# Fitting a Minibinder to the Sheet of a DUF1894 Protein

How does a small helical protein settle onto a surface where oily and charged groups lie side by side? That was the problem posed by our target, an archaeal DUF1894 domain-containing protein. Its strands and loops offered leucine, valine, methionine and tyrosine among lysine and arginines, and while burying a nonpolar group is usually favorable, taking water away from a charge has a cost. All structures and binding effects described here were computed, and none was measured.

Target sequence: MDIRLSRPCIEDPTRYIAECHIGKKVSIEKLCGILRNINAKELKCSINLGVARFELEGRSVMIYQSGRVDIRRIRTTDEASDMMNRIIRLIENAL

Starting binder, 77 residues: MSEKERKEYKKDVVEFGIELAKIMGNRRLYNLVKRLFKKALKNATPEQAEKLWHKIGEIFNNGDFTEDKIKEIEKLQ

Each variant was made from, and compared with, the best design up to that point, which we will call the baseline.

## Helix 1 and the target's strands

The first variant combined Phe16→Met with Gly25→Trp, and its predicted affinity was far lower. Phe16, on binder helix 1, had rested against the target's Lys44, Cys45, Ser46, Leu49, Val51, Ala52 and Met62, while Gly25, in a binder loop, only grazed target Arg7 and Ile10. The variant could not be placed reliably. A flexible methionine may replace a flat ring poorly, or tryptophan may crowd the loop.

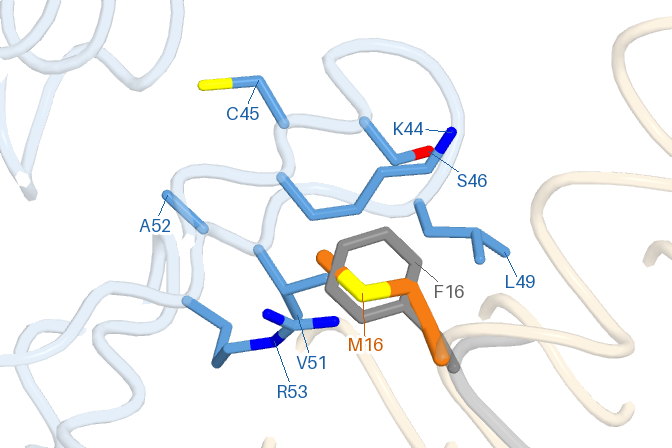
Phe16→Met, with the old side chain in gray, the new one in orange and target residues, including Leu49, Val51 and Ala52, in blue. The close-ups each come from a single predicted structure, whose polar contacts are dashed; the text follows the consensus of the predictions, so the two can differ.

Glu19→Trp made a poorer predicted binder. This helix 1 glutamate had formed a salt bridge with target Arg53 and leaned on Met62. No dependable arrangement emerged for the tryptophan, which gave up the charge and may have been too bulky.

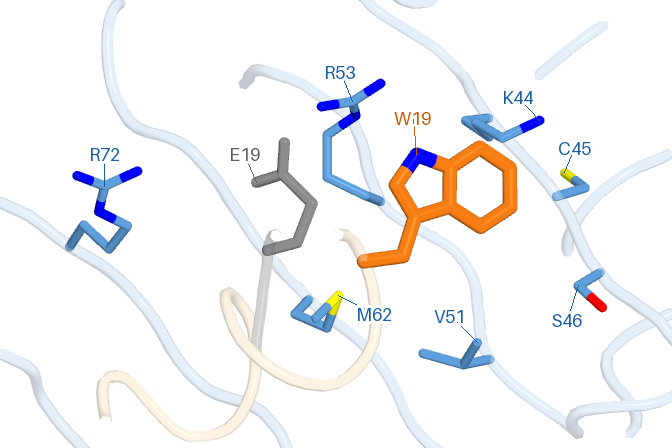
Glu19→Trp, overlaid on the baseline pose, near target Arg53, Met62 and Arg72.

Tyr9→Gly came out behind in the prediction. The binder's tyrosine had lain against target loop residues Asn48 and Leu49, and without it the binding geometry was uncertain. Glycine offers no side chain and tends to loosen helices, so either effect could have contributed.

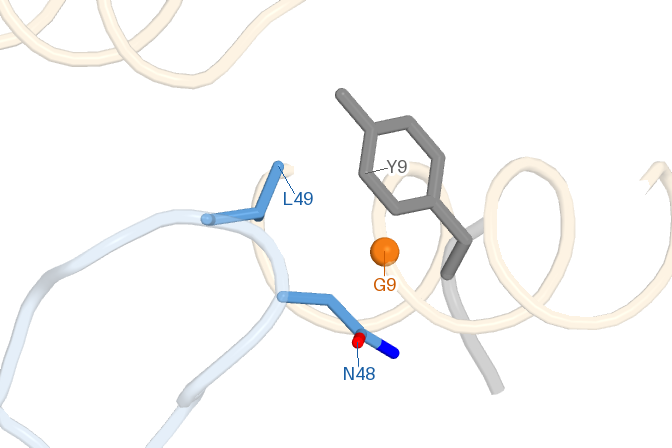
Tyr9→Gly beside target Asn48 and Leu49.

Phe16→Asn was expected to reduce affinity greatly, and no convincing complex was modelled. Here the binder's position 16 changed alone. A small, polar amide probably could not cover the nonpolar patch that the ring had occupied around target Leu49, Val51 and Met62.

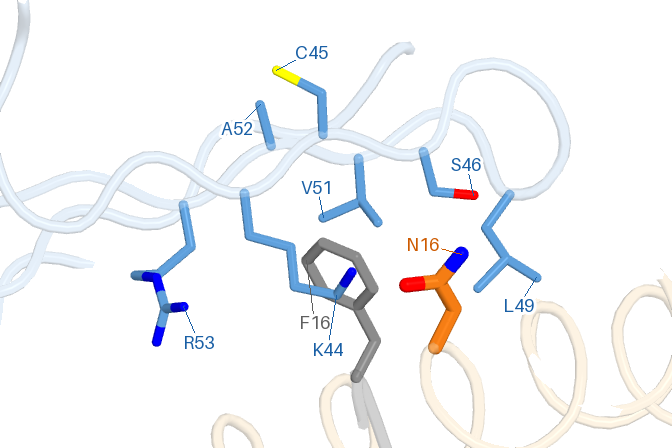
Phe16→Asn, overlaid on the baseline pose, with target Lys44, Leu49 and Val51.

With Asp12→Leu and Leu20→Phe, both on helix 1, predicted affinity was far higher. Binder Asp12 had made a salt bridge to target Lys44 and a hydrogen bond to Ser46, whereas leucine simply lay against Lys44. Lysine has a long hydrocarbon stem, and covering it can be worth more than an exposed ion pair. Binder Phe20 settled against target Tyr64, which leucine had only brushed.

Elsewhere, binder Trp53 and His54 gained contact with target Tyr64 and Leu49, respectively, while binder Tyr9 eased away from target Leu49, and binder Phe16 from target Ser46. This variant became the baseline.

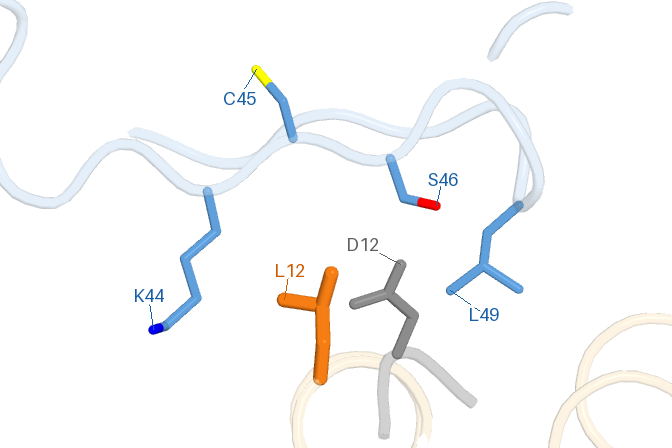
Asp12→Leu beside target Lys44, Cys45, Ser46 and Leu49.

The reversal Phe20→Leu left predicted affinity about the same, although the binder's leucine now scarcely reached target Tyr64. That separated the previous pair and pointed to Leu12 as the main source of the gain. The baseline kept Phe20.

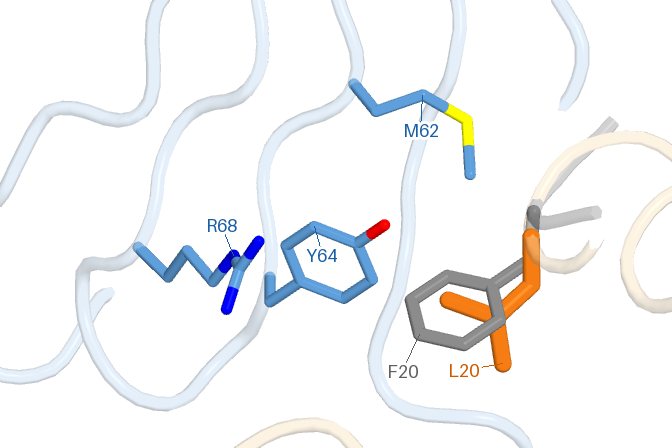
Phe20→Leu near target Met62, Tyr64 and Arg68.

Phe16→Trp together with Phe20→Asp gave a far poorer predicted binder, with no trustworthy placement. The two binder rings had covered the target's Val51 and Met62 region and its Tyr64. Tryptophan may have been too large for the first spot, and aspartate may have brought an unpaired charge to the second.

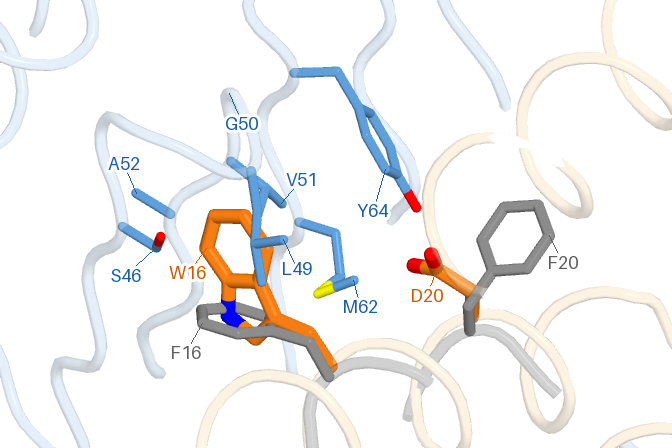
Phe16→Trp and Phe20→Asp, overlaid on the baseline pose, with target Val51, Met62 and Tyr64.

## Around Leu49, Tyr64 and the flanking loops

The variant carrying Val13→Lys and Phe65→Tyr came out far behind in the prediction. Val13, on binder helix 1, had touched target Leu49, and Phe65, in a binder loop, had lain along target Arg7 and Arg68. The new contacts could not be established. A charge beside leucine is a plausible liability, but the added hydroxyl could also have mattered.

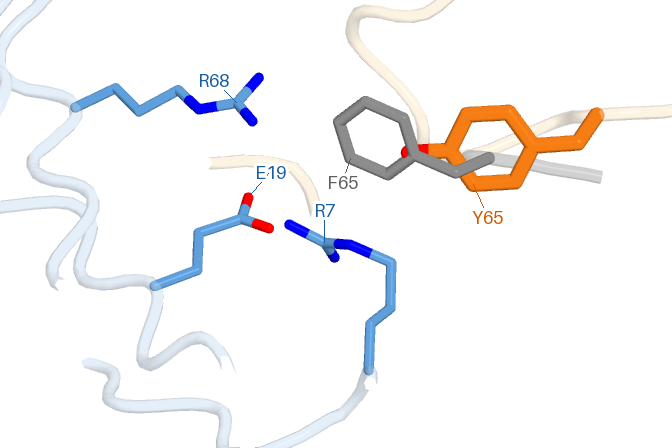
Phe65→Tyr, overlaid on the baseline pose, with the target's Arg7, Glu19 and Arg68.

Predicted affinity was also much lower for Val13→Tyr with Trp53→Leu. Trp53, on binder helix 3, had done two jobs, hydrogen bonding to the backbone of target Leu49 and covering Leu49, Val51 and Tyr64. A leucine side chain cannot make that bond, and tyrosine may have overfilled valine's place beside target Leu49. Without a reliable complex, both remained conjectures.

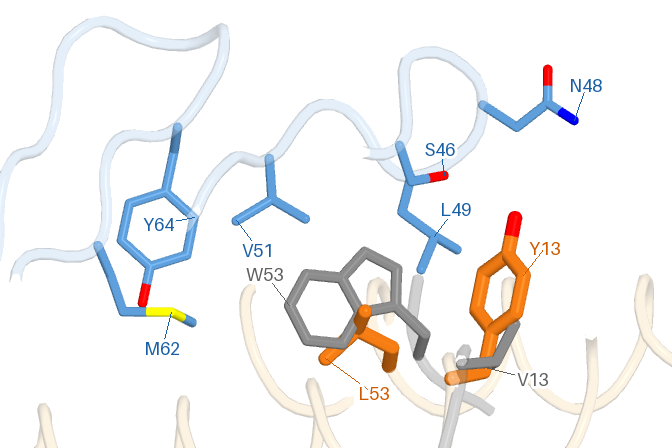
Trp53→Leu and Val13→Tyr, overlaid on the baseline pose, around target Leu49, Val51 and Tyr64.

Glu19→Gly plus Phe65→Asn was expected to reduce affinity sharply. In this baseline, binder Glu19 paired with target Arg72, hydrogen bonded to Ser60 and touched Met62. Glycine could supply none of these side-chain contacts, and asparagine removed the ring beside target Arg7 and Arg68. The modelled binder found no clear seat, and either loss might have been responsible.

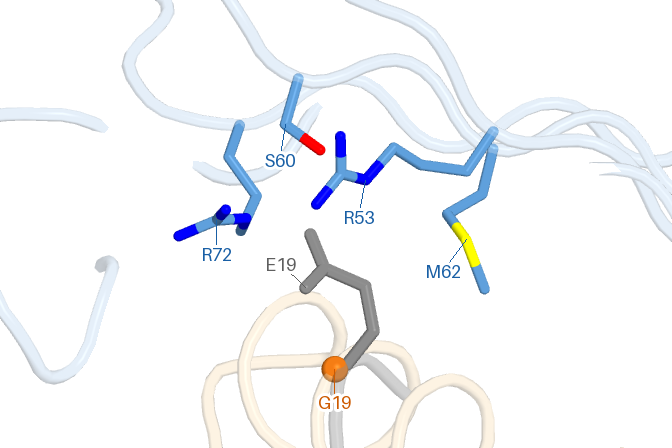
Glu19→Gly, overlaid on the baseline pose, near target Ser60, Met62 and Arg72.

Phe20→Leu combined with Gly57→Val came out ahead in the prediction. On binder helix 3, Gly57 had made no lasting target contact, and both Val57 and Leu20 only skimmed target Tyr64. Binder Tyr30, however, gained contact with target Cys9, as did binder Phe60 with target Arg68. Since Phe20→Leu alone had been neutral, valine was the likely contributor, perhaps by adjusting how the helices sat. Both substitutions entered the baseline.

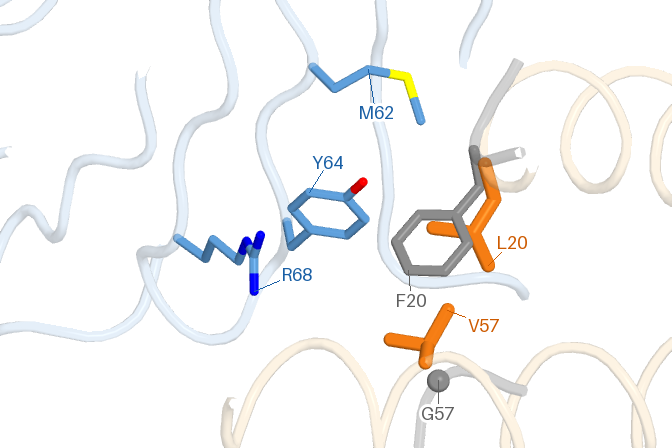
Phe20→Leu and Gly57→Val near target Met62, Tyr64 and Arg68.

Leu20→Val with Tyr30→Val yielded a poorer predicted binder. Position 20 stayed at the margin of contact, but Tyr30, on binder helix 2, had covered target Cys9 and Ile10, and valine hardly reached Cys9. Binder Lys22, Ile23 and Arg27 also lost contacts with target Ile10, Arg72 and Cys9, respectively. The shorter reach at position 30 was a reasonable explanation, though it was not tested alone.

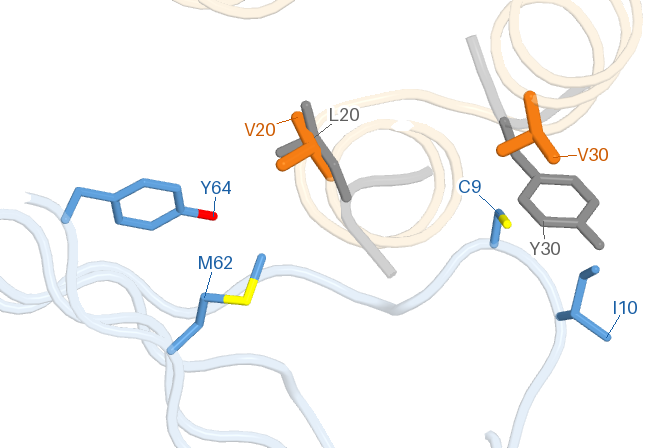
Tyr30→Val and Leu20→Val with target Cys9, Ile10, Met62 and Tyr64.

Arg27→Lys and Asn61→Asp together came out level in the prediction. On binder helix 2, lysine lost arginine's hydrogen bond to the backbone of target Cys9. On helix 3, aspartate gained one to target Ser66, which asparagine had merely approached. The changes may have cancelled, or both may have mattered little, and neither was kept.

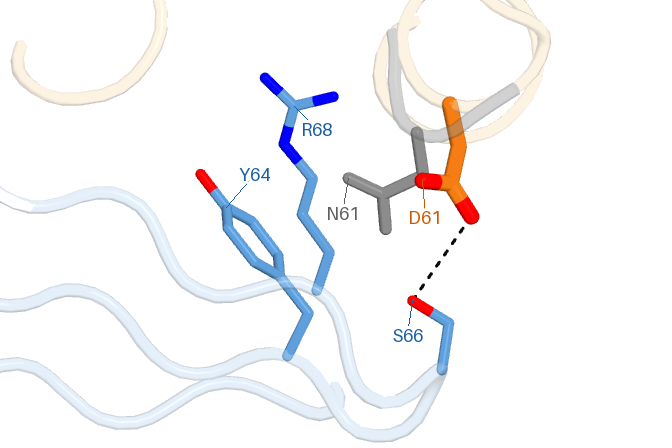
Asn61→Asp beside target Tyr64, Ser66 and Arg68.

For Tyr9→Leu with Leu12→Tyr, predicted affinity was far lower, and the docking was unresolved. Binder Tyr9 by now made only glancing contact with target Ser46, Asn48 and Leu49, while binder Leu12 rested on target Lys44. A bulky ring may have suited that lysine poorly, but position 9 had been sensitive before.

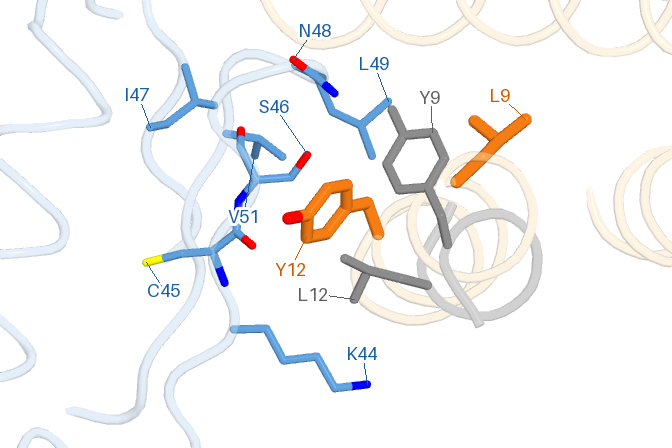
Leu12→Tyr and Tyr9→Leu, overlaid on the baseline pose, along target Lys44, Ser46, Asn48 and Leu49.

## The arginine-rich edge and the adjoining sheet

Trp53→Val paired with Phe60→Tyr fell far behind in the prediction. The binder's valine still touched target Leu49 but lost the backbone hydrogen bond and the contacts with Val51 and Tyr64. Tyr60, also on helix 3, stayed against target Arg68 and hydrogen bonded to it and to Asp70. Binder Asn61 gained a bond to target Arg68, while binder Lys22 left target Ile10. The new polar contacts may have been too little to offset the missing tryptophan.

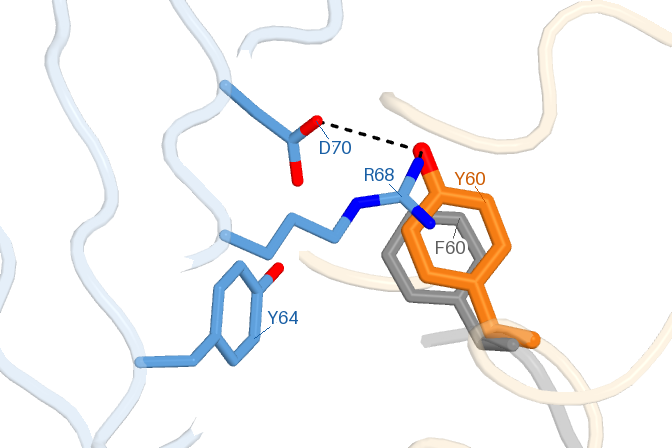
Phe60→Tyr near target Tyr64, Arg68 and Asp70.

Phe60→Asp was expected to enhance affinity. The binder's phenylalanine had lain against target Arg68 and made a backbone hydrogen bond with it, whereas aspartate formed salt bridges with both Arg7 and Arg68. A carboxylate plausibly suited this positive patch better than a ring did.

Binder Asn61 and Ile23 also gained hydrogen bonds to target Arg68 and Arg7, respectively. Against that, binder Lys69 approached the like charge of target Arg7, and contacts with target Cys9, Ile10 and Asp70 were lost. Asp60 joined the baseline.

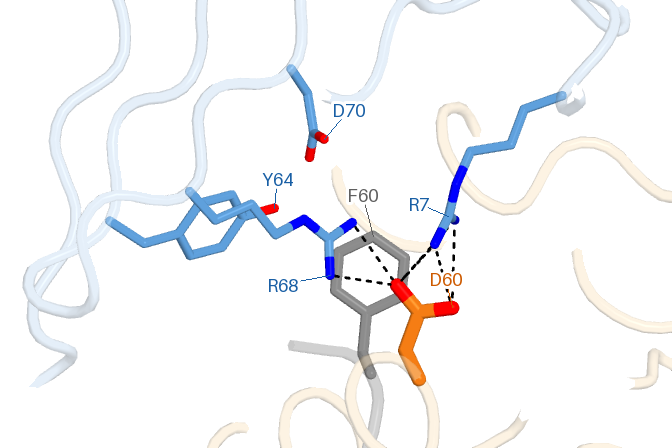
Phe60→Asp with target Arg7, Tyr64, Arg68 and Asp70.

Ile23→Gln made little difference to predicted affinity. This helix 1 residue kept its backbone hydrogen bond to target Arg7, traded contact with target Ile17 for Met62, and added a hydrogen bond to Arg72. Meanwhile, binder Phe16 lost touch with target Arg53 and Met62, possibly offsetting the gain. The baseline retained isoleucine.

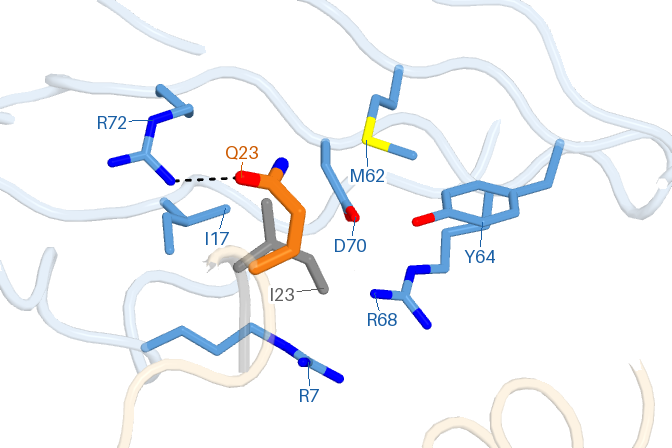
Ile23→Gln among target Arg7, Ile17, Met62 and Arg72.

Phe16→His with Gly25→Leu produced a much poorer predicted binder, whose position on the target was uncertain. Histidine is smaller and more polar than the ring that had covered target Leu49, Val51 and Met62. Leucine may also have strained the binder loop where glycine had skirted target Arg7, Pro8 and Ile10.

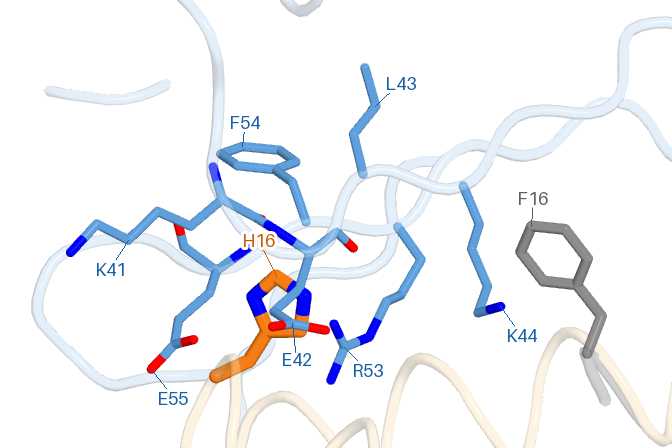
Phe16→His, overlaid on the baseline pose, with target Leu43, Lys44, Arg53 and Phe54.

## The whole interface

The best design overall carried Asp12→Leu, Gly57→Val and Phe60→Asp, with position 20 back at leucine. Its predicted affinity was far higher than that of the start, and its interface was modelled with confidence.

Final sequence: MSEKERKEYKKLVVEFGIELAKIMGNRRLYNLVKRLFKKALKNATPEQAEKLWHKIVEIDNNGDFTEDKIKEIEKLQ

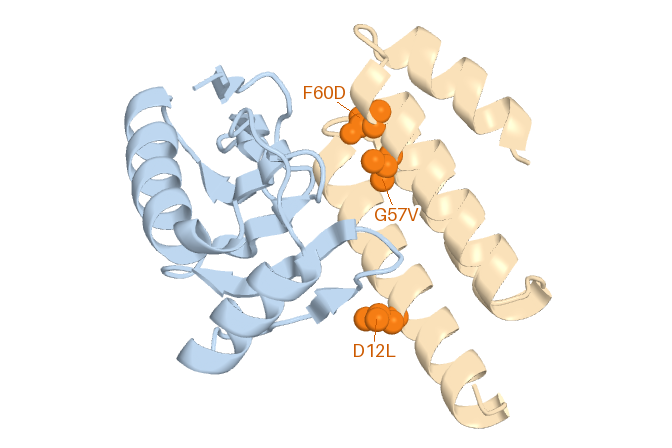
The final complex, with the target in pale blue, the binder in pale orange and side chains that differ from the start as orange spheres.

So what did this target want? The predictions favored a nonpolar center, with binder Phe16 over target Leu49, Val51 and Met62, and binder Leu12 along target Lys44. Binder Val13, Trp53 and Tyr30 extended that packing, although they were only ever replaced in double substitutions. Valine appeared preferable to glycine at binder position 57.

At the edge, the predictions favored acids facing arginines: binder Asp60 with target Arg7 and Arg68, and binder Glu19 with target Arg72. Binder position 20 accepted leucine or phenylalanine, and position 23 isoleucine or glutamine.

The changes to avoid, by these predictions, were a small polar residue at binder position 16, tryptophan at 19 and glycine at 9. Every variant that gave up the binder's Phe16 or Trp53 came out far behind in the prediction, so both rings were best left in place.